User: The target is the tail terminator from Arsenicibacter rosenii.

Target sequence: MTPTSIYRDFFRPVAEAVPGVKTVMFGDGSTVDRMTADSRSADMYPCIFSLRPRYRMHDNGAHNYLAFFEAVFYVFVPAPVDDYGAQDAAYDQAEQMALAVLQQFKDGDGEACILETNTIECEPVSMMTVDPLSAYEVKLKLALPVASVFN

Starting binder: SSKEIKEIFEIIEEVLQKLGVSDEKVEMIISYVLNSDDLSEQFLLNALRKVLNSLKKKHPEVYEEVMRRVQ

The predicted pose of the binder on its target:
């Protein structure tokens, strides 16, 4: 068990619960390119994609450990290149889905996650993949308990 | 202040014990906060909000007693 696996096991059910999501993925930038090049776009979108996070361990000597994750995730929603109205609607949907994830990190009752709300950065991103996508990129810091990695 | 926020966490811990309520995730957060001296006030506020929202949903009797003692 690793802090990254704890992060994935925490993130996946939160993201899968977002209304309208079809796929939740993890990896790096090259993973996104390979995934979208090999898939049928209608079957996998909307997609929530989280990069592998970096983290810093915090140990105060009381056998309680937190990992402070620096996380990045994307929400990808398909939109035709030449349809500006559909692109705007896709950006709105990606933003709404991203905020649903953040709301669960902040106020979710099943999670021991502490979101650092002053660290949230949201940015619209267009079409960095083979598929025509409107996307939001979310950068954030959150703390998760990881004491189990040392037992 | 960070001291005042930690006092609220101590109240929550006391109420949980008095009412015999166990919640592993809430208790872990409380223990972590109360045993740490280097957490920012903003982090403590985010942690407190998380705990109170969880208590309001899962243990409303604990939540109401905590709020009574705080105010």

All structures and outcomes here are computed predictions, untested by experiment.

The binder's loop residue Ser36 hydrogen-bonds to the target's Asn60. How does Ser36Asn alter the predicted interaction?

Reply: It diminishes it. The mutant has no reliable pose, perhaps because the longer amide fits poorly where a small hydroxyl sat.

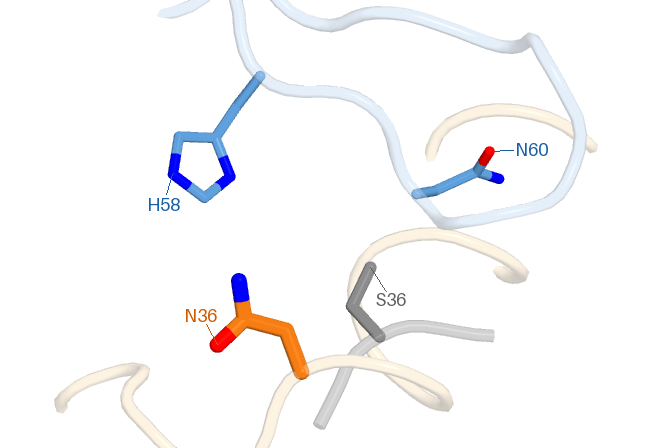
Ser36Asn near target His58 and Asn60, with the old side chain gray, the new one orange and target residues blue. Only one of the repeated predictions is pictured each time, with dashes for its possible hydrogen bonds; the text goes by what most predictions agree on, which may be fewer bonds.

User: In the binder's third helix, Phe43 rests on target Leu66, Phe68, Ile114, Glu116 and Ala143, while Asn46 grazes the stretch from Ile114 to Thr117. What is the predicted effect of Phe43Lys with Asn46Tyr?

Reply: Negative. No convincing complex forms. Putting a charge on a largely hydrophobic patch is a likely cause, though Tyr46 may contribute.

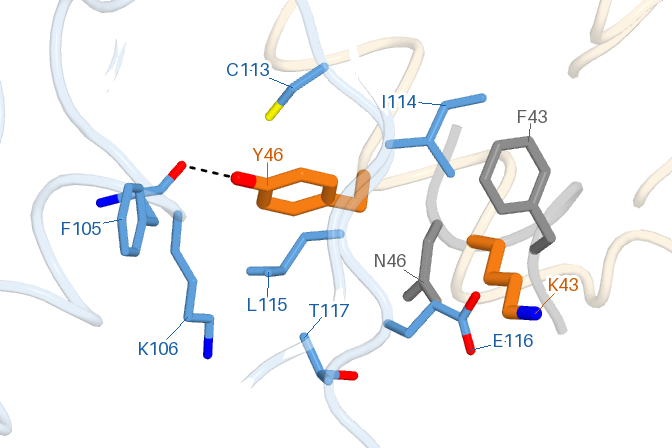
Phe43Lys and Asn46Tyr with target Phe105, Lys106 and Cys113 through Thr117.

User: Lys25, in the second helix, touches target Gly110 through Ala112. Arg49, in the third, pairs with target Asp107 but lies against Lys106. Is Lys25Asn with Arg49Asp predicted to improve on the starting design?

Reply: Yes, and this mutant becomes the current lead. Asn25 contacts target Glu111 and Ala112, and Asp49 forms a salt bridge with Lys106, though it sits near the like-charged Asp107. Complementing Lys106 may help, but neither swap is tested alone.

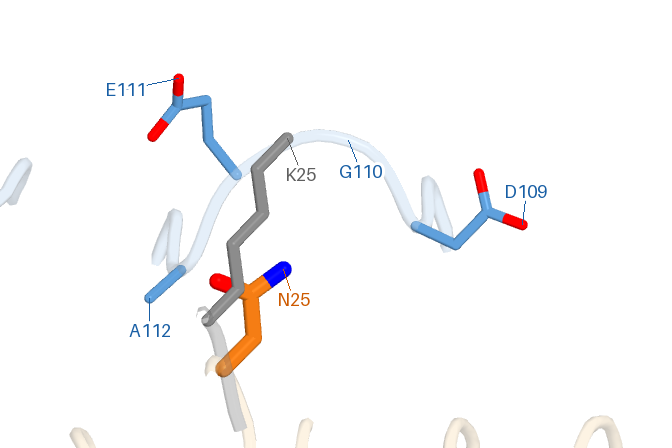
Lys25Asn beside target Asp109 through Ala112.

User: The binder's loop residue Leu39 touches target His58, and its third-helix Lys57 skims Asp109. What do Leu39Phe and Lys57His do to the complex's predicted strength?

Reply: Nothing notable, so the lead stays. Phe39 also reaches target Leu66 and Phe68, while His57 remains marginal. The binder's Tyr32 loses its hold on target His58, which may cancel any gain.

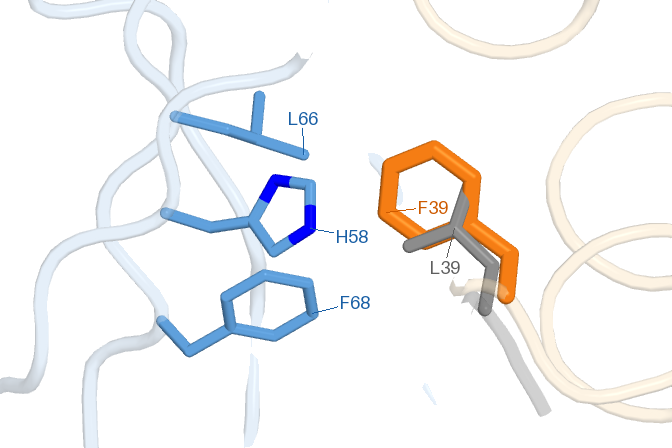
Leu39Phe with target His58, Leu66 and Phe68.

User: Ile29, in the second helix, sits on target Ala112 and Ile114, and Asn46 now hydrogen-bonds to Thr117. Is predicted binding gained or reduced with Ile29Leu and Asn46Gln?

Reply: Reduced. Both keep their partners, and Gln46 adds target Glu116. However, the binder's Ala47 leaves Ile114 and its Asn53 loses a bond to Asp107, suggesting that the third helix seats less well.

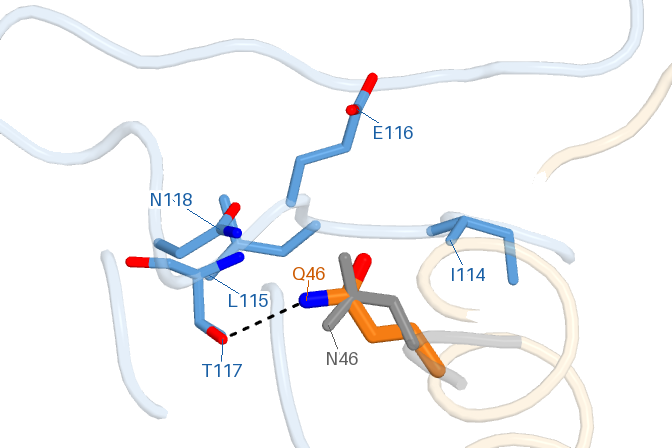
Asn46Gln beside target Ile114 through Asn118.

User: Asn25 contacts target Glu111 and Ala112, and Asp49 pairs with Lys106. Can I order Asn25Tyr with Asp49Thr without expecting to lose binding?

Reply: No, predicted binding drops, and the pose becomes uncertain. Threonine cannot form the salt bridge, and tyrosine may crowd the target loop; either could be responsible.

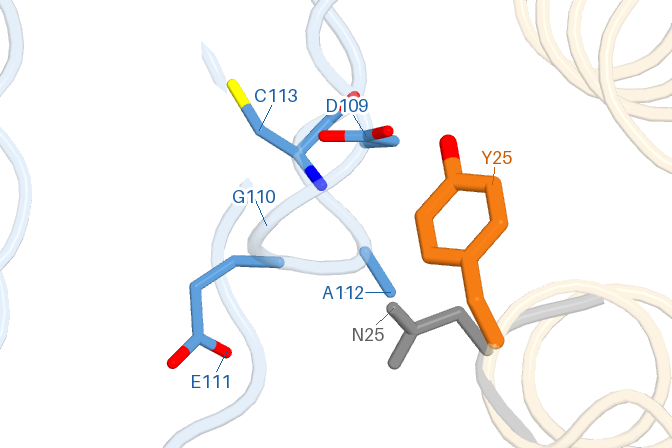
Asn25Tyr, laid onto the earlier design's pose, with target Asp109 through Cys113.

User: Lys50, in the third helix, hydrogen-bonds to the backbone of target Phe105, Gly108 and Cys113. How does Lys50Gly alter the modelled interaction?

Reply: It enhances it greatly, giving a new lead. Gly50 only brushes target Ala112 and Cys113, but the binder shifts: its Asn25 bonds to the Ala112 backbone and its Ile29 reaches Pro145. Despite its hydrogen bonds, the long lysine probably obstructed a better fit.

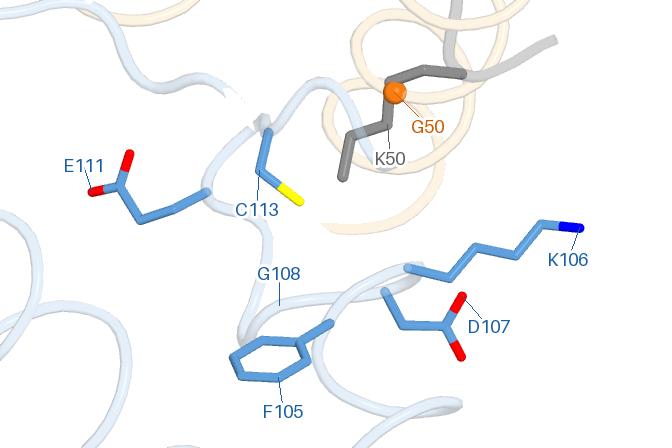
Lys50Gly with target Phe105 through Gly108, Glu111 and Cys113.

User: In that same helix, Ala47 lies against target Ile114, and Lys57 now touches Asp107. What is the predicted effect of Ala47Gly with Lys57Tyr?

Reply: Strongly negative, with no dependable pose. Glycine removes a packing methyl and may loosen the helix, while tyrosine gives up a positive charge beside an acidic loop.

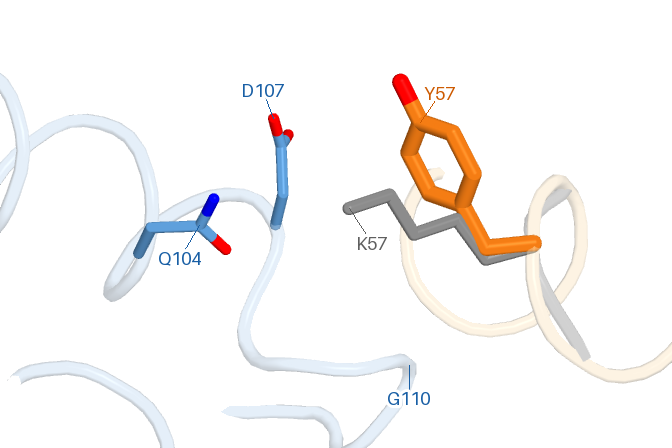
Lys57Tyr, laid onto the earlier design's pose, with target Gln104, Asp107 and Gly110.

User: Phe43 now rests on target Phe68 and Ile114. Is Phe43Ile predicted to beat the current lead?

Reply: No, it is a step backward. Ile43 touches target Glu116 and loses both hydrophobic partners. Being nonpolar seems insufficient here; the ring's reach and flat shape probably matter.

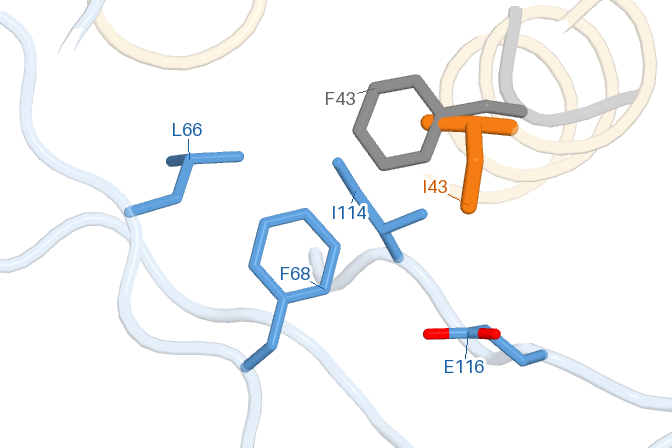
Phe43Ile with target Leu66, Phe68, Ile114 and Glu116.

User: Ser36 now just grazes target Asn60, and Ala47 sits on Ile114. What do Ser36Ala and Ala47Tyr do to the complex's predicted strength?

Reply: They weaken it sharply, leaving no trustworthy pose. Tyrosine probably overfills the space against Ile114, although the lost hydroxyl at binder position 36 could also count.

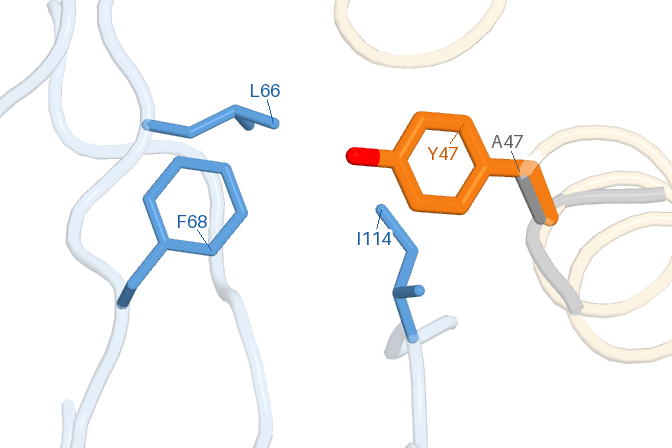
Ala47Tyr with target Leu66, Phe68 and Ile114.

User: Ser54, in the third helix, touches target Ala112, and Lys57 touches Asp107. Is predicted binding gained or reduced with Ser54Asp and Lys57Glu?

Reply: Reduced. Asp54 stays on target Ala112 and Glu57 moves to Gly108. Both bring negative charge toward a loop carrying Asp107, Asp109 and Glu111, so repulsion is plausible.

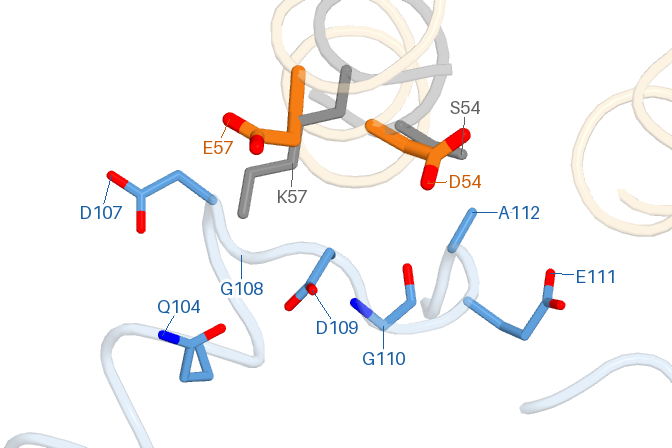
Ser54Asp and Lys57Glu with target Gln104 and Asp107 through Ala112.

User: Ile29 contacts target Ala112 and Pro145, and Phe43 contacts Phe68 and Ile114. Can I order Ile29Ala with Phe43Tyr and expect binding to hold?

Reply: No, predicted binding falls steeply, and the binder finds no settled placement. Alanine likely leaves a gap, while tyrosine may push a hydroxyl into nonpolar surroundings. Their shares cannot be separated.

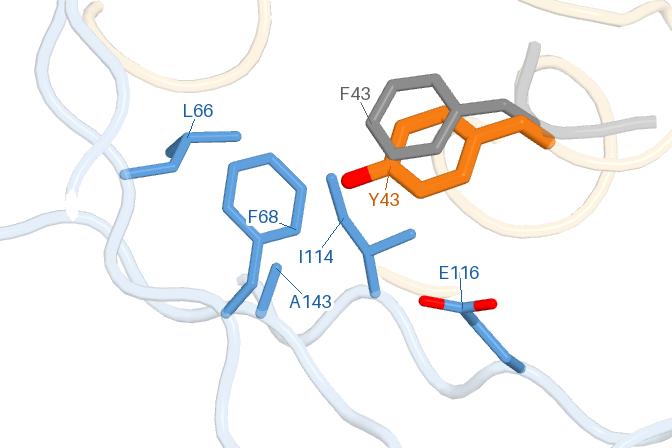
Phe43Tyr with target Leu66, Phe68, Ile114, Glu116 and Ala143.

User: Ala47 sits on target Ile114, and Ser54 on Ala112. How do Ala47Met and Ser54Asn alter the predicted interaction?

Reply: They diminish it severely, and no reliable complex emerges. Even flexible methionine may be too large at position 47, though Asn54 could also fit poorly.

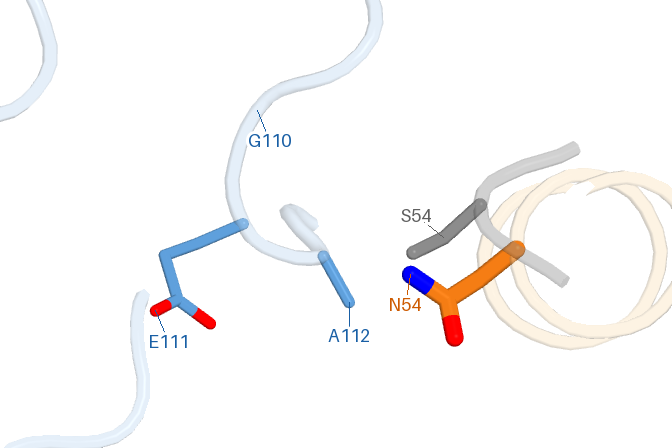
Ser54Asn beside target Gly110, Glu111 and Ala112.

User: In the second helix, Met28 touches target Pro145, while Tyr32 bonds to His58 and lies against Asn60, Asn64 and Leu66. What is the predicted effect of Met28Gln with Tyr32Gly?

Reply: Positive, making this the current lead. Gln28 keeps the Pro145 contact, and Gly32 hardly meets the target. The binder's Asp38 and Leu39 engage target His58 instead, which may compensate, but the contacts don't clearly explain the gain.

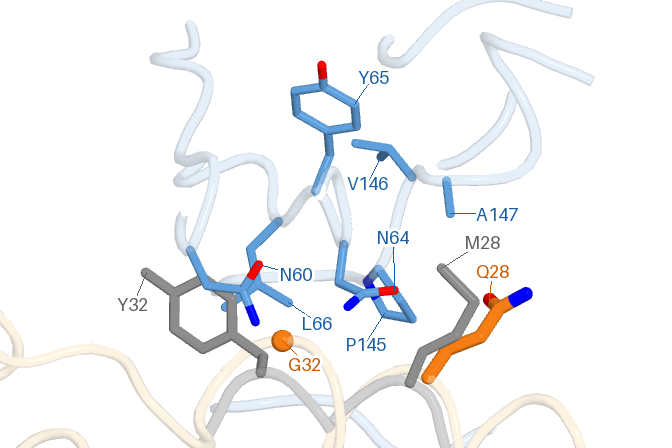
Met28Gln and Tyr32Gly with target Asn60, Asn64 through Leu66, and Pro145 through Ala147.

User: The backbone of Leu34, in the second helix, bonds to target Asn60, and Ala47 sits on Ile114. Is Leu34Lys with Ala47Phe a predicted improvement?

Reply: No, it is a large step backward, without a credible pose. Lysine could make the same backbone bond, so suspicion falls on bulk at position 47 again, although Leu34 might also support the binder's fold.

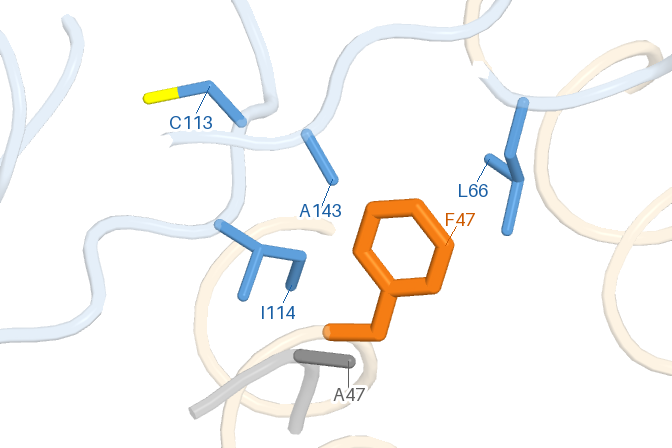
Ala47Phe with target Leu66, Cys113, Ile114 and Ala143.

User: Gly32 skims target His58, Asn60, Asn64 and Leu66, and Ser54 touches Ala112. What do Gly32Tyr and Ser54Val do to the complex's predicted strength?

Reply: They strengthen it, and both carry forward. The restored Tyr32 bonds to target His58, bonds through backbone with Asn60 and Asn64, and covers Leu66. Val54 contacts Gly108 as well as Ala112. Both plausibly improve packing, and the earlier gain may not have required losing tyrosine.

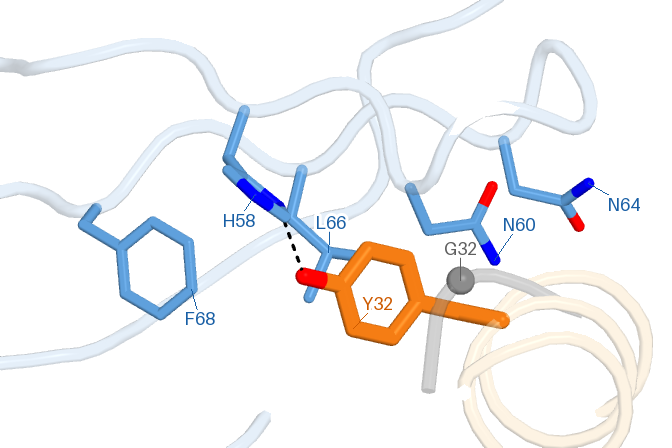
Gly32Tyr with target His58, Asn60, Asn64, Leu66 and Phe68.

User: Tyr32 holds those contacts, and the binder's third-helix Lys58 bonds to the backbone of target Gly110. Is predicted binding gained or reduced with Tyr32Ala and Lys58Thr?

Reply: Greatly reduced. Ala32 touches target Asn64 and Leu66 but makes no hydrogen bonds, and Thr58 has no lasting contact. Since an earlier lead tolerates glycine at position 32, losing Lys58 may be an important part of the cost.

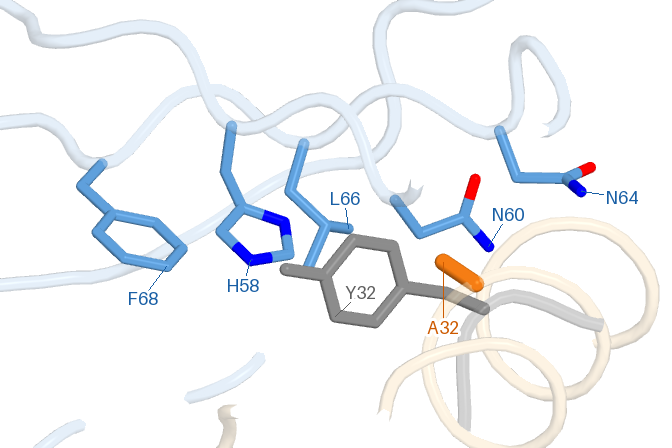
Tyr32Ala with target His58, Asn60, Asn64, Leu66 and Phe68.

User: Asn46 now rests on target Leu115. Can I order Asn46Ile without expecting weaker binding?

Reply: No, predicted binding drops sharply. Ile46 contacts target Ile114 and Glu116 instead, while the binder's Asn25, Ile29 and Val54 each lose a contact with the target loop. The branched side chain may nudge the binder out of position.

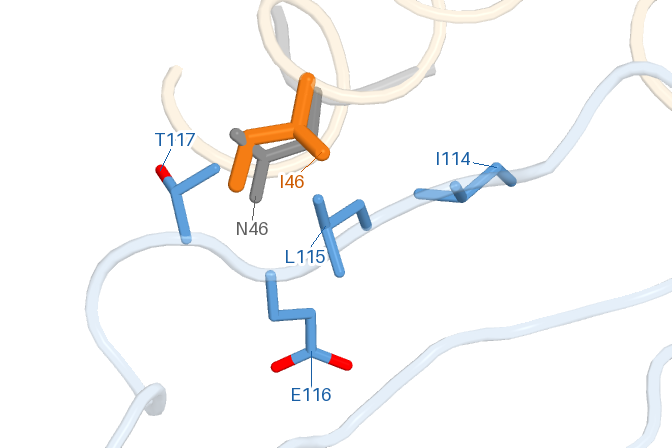
Asn46Ile beside target Ile114 through Thr117.

User: Which design is best overall, and what does this target want?

Reply: It is the lead from Gly32Tyr with Ser54Val, which has a confident modelled interface and is predicted to bind far better than the start. Its net swaps are Lys25Asn, Met28Gln, Arg49Asp, Lys50Gly and Ser54Val.

Final binder: SSKEIKEIFEIIEEVLQKLGVSDENVEQIISYVLNSDDLSEQFLLNALDGVLNVLKKKHPEVYEEVMRRVQ

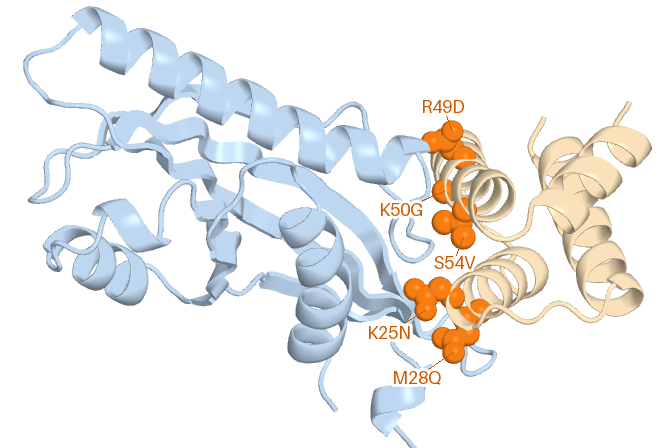
The final complex, with the target pale blue, the binder pale orange and side chains that differ from the start as orange spheres.

The predictions favor a close hydrophobic fit around target Ile114, using the binder's Ile29, Phe43 and small Ala47. Glycine at binder position 50 gives the clearest single gain, and asparagine suits position 46. With less certainty, because they come from paired swaps, they favor Asn25 and Val54 against target Ala112, Gln28 on Pro145, and Tyr32 by His58 and Leu66. Small, polar Ser36 suits target Asn60.

For charges, they favor binder Asp49 opposite target Lys106, and lysines at 57 and 58 facing the acidic loop. They disfavor replacing Phe43 or Asn46, a long lysine at 50 and, judging from paired swaps, bulk or glycine at 47 and acids at 54 and 57.